# Designing a minibinder against a Uma2 family endonuclease from Fibrella

Target sequence: METAVEQRVYTVEEYLTFEETAELRHEFVDGHLVDMAGESIVANMIALNLAVFFKATLRGQPYITLTHEVKLKVNEKRRYRYPDLMVVPATARRETHMVTEAVLVAEITSESTIETDTHSKLLEYSSLPSVQCYLIIAQTEPLVEAYIRRGDAWEYKPFRAVTDSVTIPALNLTLALTDLYEGIFQ

Starting binder sequence: DDRIRSLFIRLSKLDDDDDDDDIDNGYDFLSSILKSMIDEDGDVDASRLLARVRRKRRDFDARRRRR

Every structure and outcome here is a computed prediction, and none rests on a binding measurement.

## Lysine 13 to arginine, aspartate 18 to asparagine, phenylalanine 29 to leucine

The binder's Lys13 and Asp18 make no steady target contact, while Phe29, in its second helix, lies against target Leu122, Leu123, Ser126, Tyr147 and Trp154. What follows when all three change?

Predicted binding is stronger, and this design becomes the reference, the basis for further mutations. The binder shifts, Arg13 hydrogen-bonds to target Thr118 and meets His119, and Leu29 keeps Leu122, Ser126 and Trp154. Asn18 stays clear. Arginine's reach or leucine's fit may help, but their effects cannot be separated.

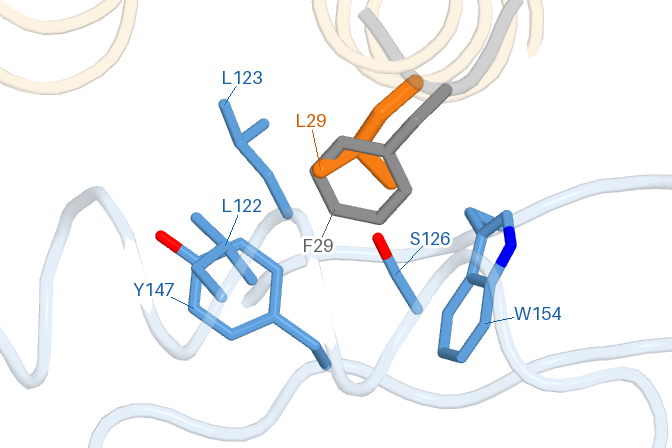
Phenylalanine 29 to leucine near target Leu122, Tyr147 and Trp154, with the old side chain gray, the new one orange and target residues blue. These views use one predicted model apiece and draw its polar contacts as dashes; the description keeps to bonds found in a majority of the models.

## Aspartate 2 to alanine, isoleucine 33 to valine, serine 36 to phenylalanine

Asp2 forms a salt bridge with target Arg160, Ile33 touches Tyr147, Trp154 and Tyr156, and Ser36 hydrogen-bonds to the Trp154 backbone. How do the replacements fare?

The modelled interface deteriorates sharply, so the reference stays. Phe36 reaches target Arg150, Ala153 and Glu155, but the salt bridge and hydrogen bond vanish, and the shorter Val33 retains only Trp154. Any of these losses could matter.

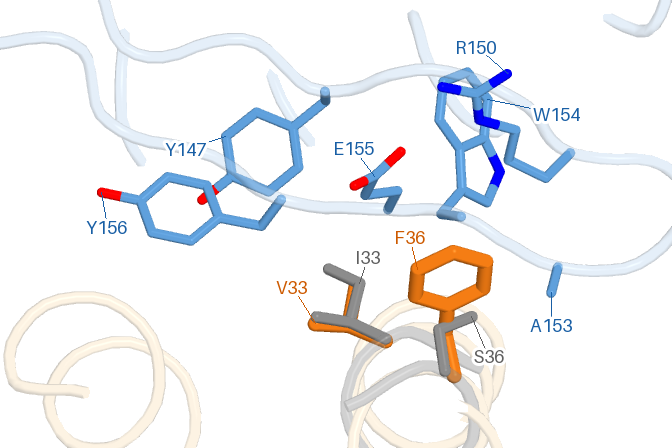
Serine 36 to phenylalanine and isoleucine 33 to valine beside target Ala153, Trp154 and Tyr156.

## Leucine 29 to methionine

Leu29 rests on target Leu122, Ser126 and Trp154. Can another hydrophobic residue take its place?

Predicted binding is much weaker. Met29 touches the same residues, so its contacts do not explain the drop. Perhaps its flexible, unbranched chain seats the binder differently: Arg13 and Asp17 lose their hydrogen bonds to target Thr118 and His119.

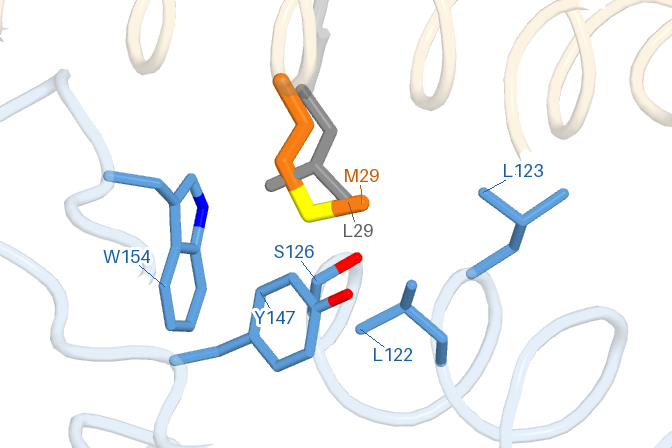
Leucine 29 to methionine among target Leu122, Ser126 and Trp154.

## Serine 6 to tryptophan

Ser6, in the binder's first helix, touches target Tyr156. What does a large ring do here?

The modelled interaction gets weaker. Trp6 adds contact with target Thr118 and a hydrogen bond to Tyr147, while the binder's Arg10 loses its links to Glu145 and Tyr147. The ring probably crowds out that arginine.

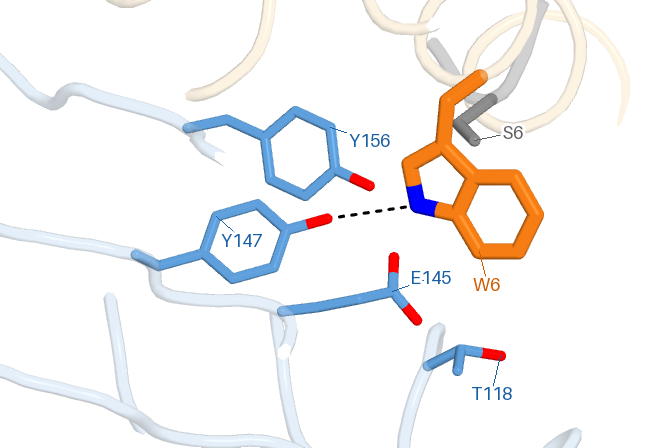
Serine 6 to tryptophan near target Thr118, Glu145, Tyr147 and Tyr156.

## Leucine 14 to isoleucine, alanine 51 to glutamine, arginine 55 to aspartate

Leu14 grazes target His119 and Leu123, and the other two sit in the binder's third helix without steady target contact. Do such peripheral positions matter?

Predicted binding is weaker. Ile14 brushes only His119, Gln51 and Asp55 stay clear, and Arg13 loses its hydrogen bond to target Thr118. The contacts point to no single cause.

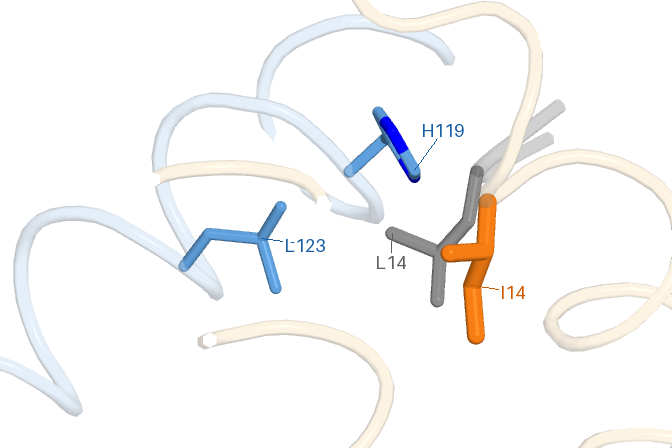
Leucine 14 to isoleucine beside target His119 and Leu123.

## Serine 6 to valine

The reference still has Ser6 against target Tyr156. How does a small branched side chain compare?

The modelled interface improves, and this design becomes the reference. Val6 keeps the Tyr156 contact, while the binder's Arg10 settles against target Thr118 and Ser32 against Trp154. Valine likely offers the aromatic ring a nonpolar surface while leaving room for Arg10, which tryptophan apparently does not.

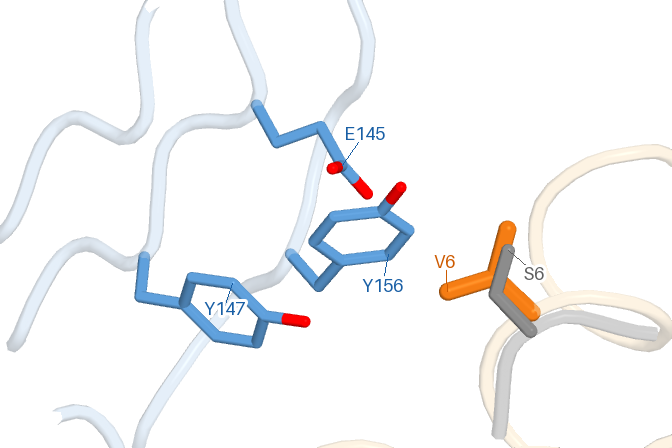
Serine 6 to valine near target Glu145, Tyr147 and Tyr156.

## Leucine 14 to methionine, aspartate 21 to glutamine, aspartate 22 to isoleucine

Leu14 touches target His119, Asp21 has no steady partner, and Asp22 pairs with Arg79. What comes of trading away these charges?

The modelled interaction gets far weaker. Met14 and Ile22 both meet target Leu123, and the binder shifts, taking Val6 off Tyr156. The new hydrophobic contacts may not repay the lost salt bridge and packing.

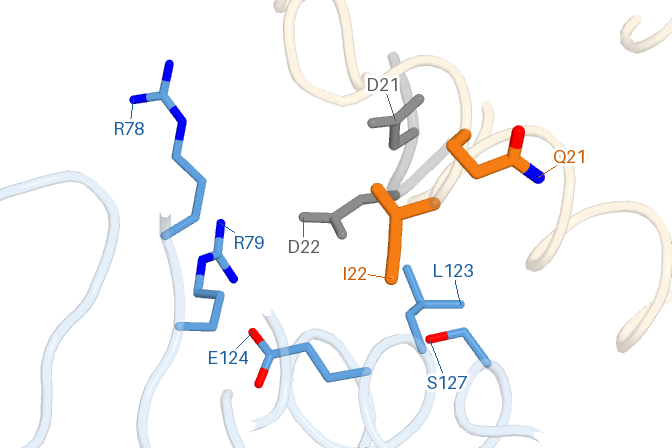
Aspartate 22 to isoleucine and aspartate 21 to glutamine near target Arg78, Arg79 and Leu123.

## Arginine 5 to glycine, leucine 14 to histidine, asparagine 25 to glutamate

Arg5 sits near the like charge of target Arg160, Leu14 meets His119, and Asn25 touches Ser127. How does the binder respond?

Predicted binding is much weaker. The binder cannot be placed reliably, so there are no new contacts to interpret. Glycine could loosen the first helix, though the other mutations may equally be responsible.

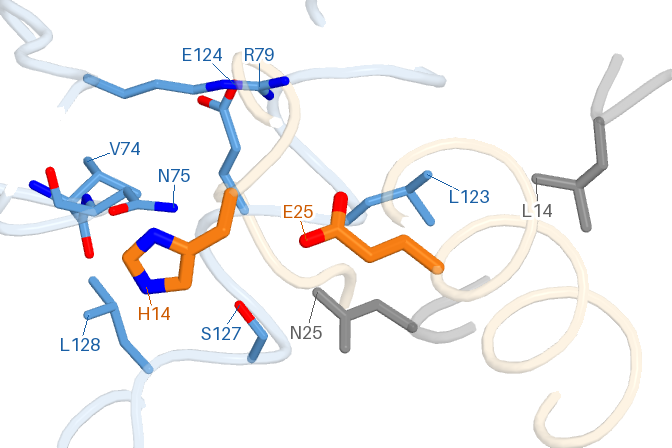
Leucine 14 to histidine and asparagine 25 to glutamate, overlaid on the reference pose near target Arg79, Leu123 and Ser127.

## Valine 6 to isoleucine, arginine 10 to glutamate, aspartate 19 to asparagine

Val6 touches target Tyr156. Arg10 pairs with Glu145 and hydrogen-bonds to Tyr147 and the Thr118 backbone. Asp19, in a loop, pairs with target Arg79 but lies near Asp30. What happens when the charges change?

The modelled interface deteriorates greatly. Ile6 keeps Tyr156, Asn19 has no steady partner, and Glu10 turns to target His119 and Leu122. Reversing the charge opposite Glu145 is a plausible cause, although it is not tested alone.

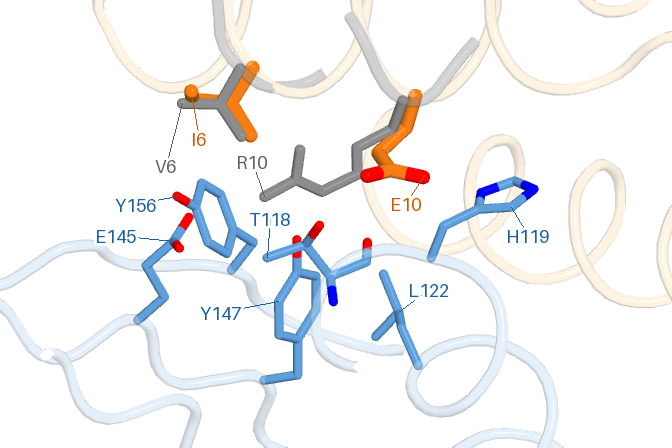
Arginine 10 to glutamate and valine 6 to isoleucine near target His119, Glu145, Tyr147 and Tyr156.

## Arginine 13 to methionine, leucine 29 to methionine, serine 32 to glutamate

Arg13 lies on target Glu115 and His119, Leu29 on Leu122, Ser126 and Trp154, and Ser32 hydrogen-bonds to the Trp154 backbone. Does methionine 29 behave differently in this company?

Again predicted binding is far weaker. Met13 keeps both neighbors and Glu32 keeps the hydrogen bond, but Met29 leaves target Ser126, and the binder's Ser36 releases Trp154. Given its earlier result alone, Met29 probably contributes.

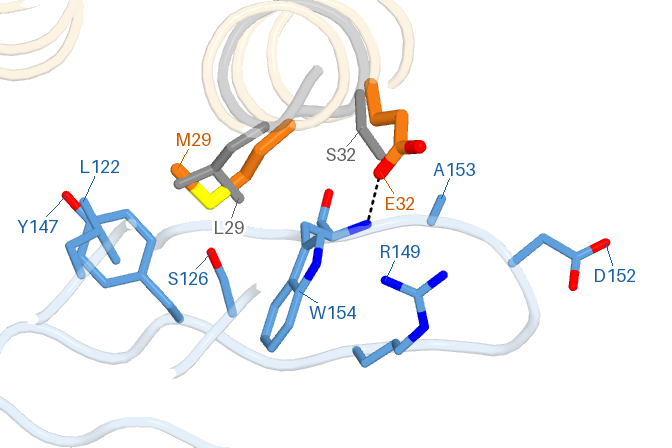
Leucine 29 to methionine and serine 32 to glutamate near target Leu122, Ala153 and Trp154.

## Aspartate 17 to glutamine

Asp17, in a binder loop, hydrogen-bonds to target His119. Is its charge needed?

The modelled interaction is about as strong as before, and the reference stays. Gln17 makes the same hydrogen bond, suggesting that a neutral polar group suffices.

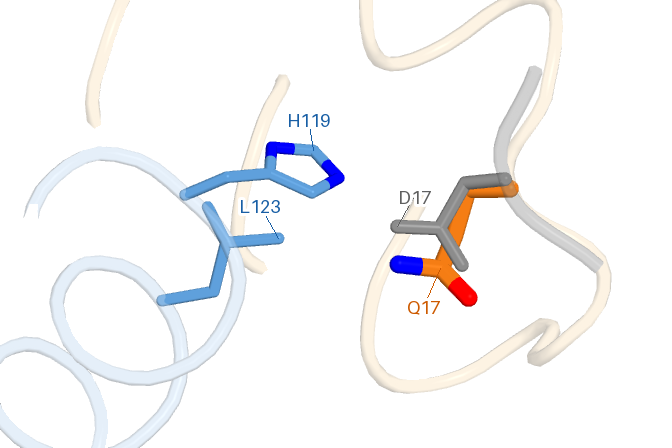
Aspartate 17 to glutamine beside target His119 and Leu123.

## Aspartate 2 to tryptophan, asparagine 25 to histidine, isoleucine 33 to leucine

In this reference Asp2 has no steady contact, Asn25 touches target Ser127, and Ile33 meets Tyr147, Trp154 and Tyr156. What do the new shapes bring?

The modelled interface deteriorates markedly. Yet Trp2 reaches target Leu143, Glu145, Pro158 and Arg160, His25 hydrogen-bonds to Ser126 and the Leu123 backbone, and Leu33 adds Glu155. Apart from the binder's Ser32 slipping off Trp154, the contacts offer little explanation.

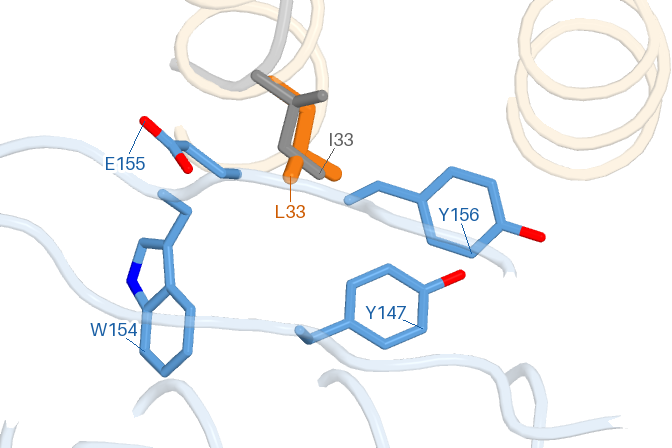
Isoleucine 33 to leucine against target Tyr147, Trp154, Glu155 and Tyr156.

## Aspartate 2 to glycine, aspartate 17 to glutamate, leucine 29 to phenylalanine

Asp2 lacks a steady partner, Asp17 bonds to target His119, and Leu29 sits on Leu122, Ser126 and Trp154. What if the original ring returns with these changes?

Predicted binding is much weaker. Gly2 stays clear, Glu17 holds His119, and Phe29 regains target Tyr147, but the binder's Ser32 and Ser36 lose contacts with Trp154. The ring may nudge the second helix, though the other mutations could share the blame.

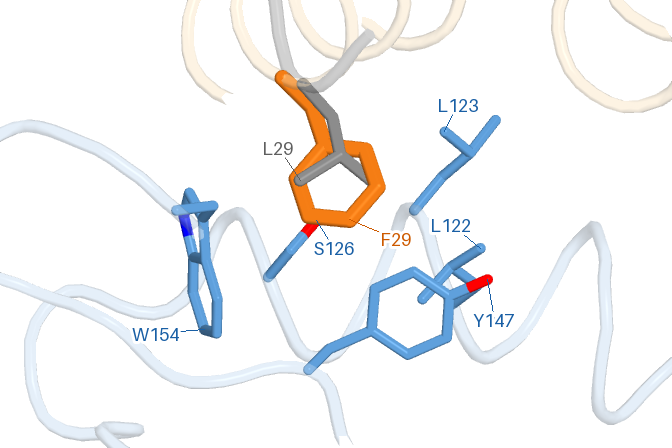
Leucine 29 to phenylalanine among target Leu122, Ser126, Tyr147 and Trp154.

## Valine 6 to glutamine, aspartate 17 to asparagine, serine 36 to aspartate

Val6 touches target Tyr156, while Asp17 and Ser36 hydrogen-bond to His119 and the Trp154 backbone, respectively. How do these polar replacements compare?

The modelled interaction gets weaker. Gln6 and Asn17 keep their partners, and Asp36 swaps its hydrogen bond for a salt bridge with target Arg150, close to negatively charged Glu155. Repulsion there, or a more polar residue against Tyr156, could be the cost.

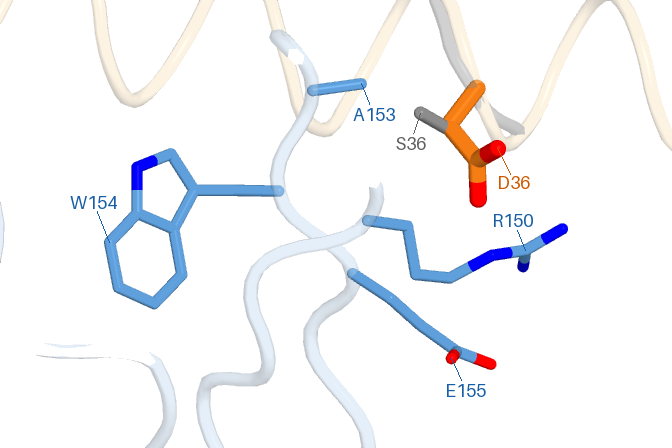
Serine 36 to aspartate near target Arg150, Trp154 and Glu155.

## Aspartate 17 to tyrosine

Asp17 still bonds to target His119. What does an aromatic residue do in this loop?

Predicted binding is essentially unchanged, so the reference stays. Tyr17 keeps the hydrogen bond, adds one to the target's Ser120 backbone, and leans on His119 and Leu123. The position seems tolerant, with little to gain from extra contact.

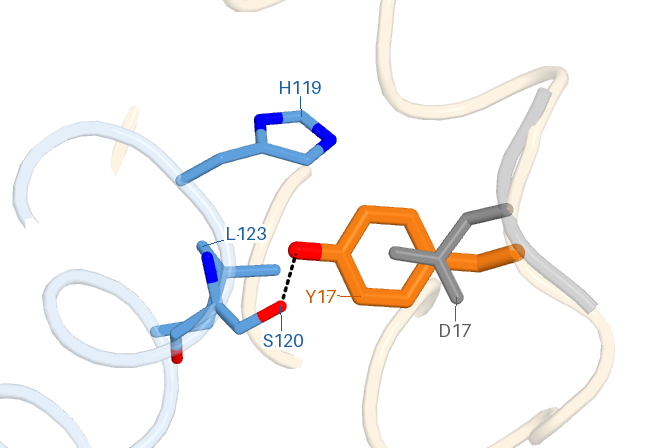
Aspartate 17 to tyrosine beside target His119, Ser120 and Leu123.

## What the predictions favor

The best design carries serine 6 to valine, lysine 13 to arginine, aspartate 18 to asparagine and phenylalanine 29 to leucine. Its interface is confidently modelled, and its predicted binding is far stronger than the starting design's.

Final binder sequence: DDRIRVLFIRLSRLDDDNDDDDIDNGYDLLSSILKSMIDEDGDVDASRLLARVRRKRRDFDARRRRR

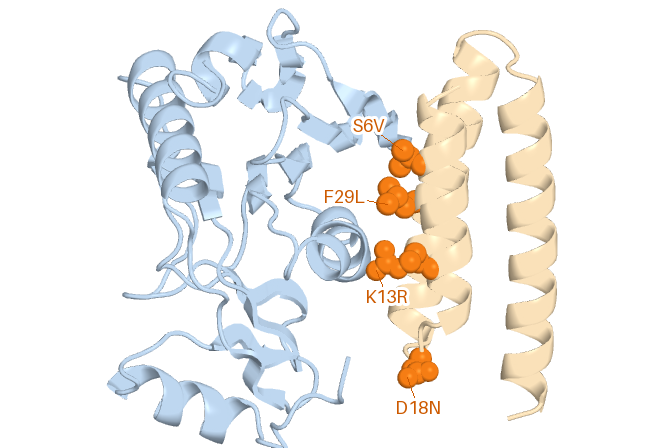
The final complex, with the target pale blue, the binder pale orange and side chains that differ from the start as orange spheres.

The predictions favor compact hydrophobic residues on the target's aromatic strand surface and neighboring helix: binder Val6 on Tyr156, Leu29 on Leu122 and Trp154, and Ile33 on Tyr147, Trp154 and Tyr156. Single mutations support the choices at 6 and 29, and show that position 17 accepts varied hydrogen-bond partners for target His119.

Combined mutations suggest, less firmly, keeping binder Arg10 opposite target Glu145, Arg13 and Leu14 against His119, Asp19 and Asp22 near Arg79, and the small polar Ser32 and Ser36 along the Trp154 backbone.

The predictions argue against tryptophan at binder position 6, methionine at 29, and giving up established polar links merely to touch more of the target.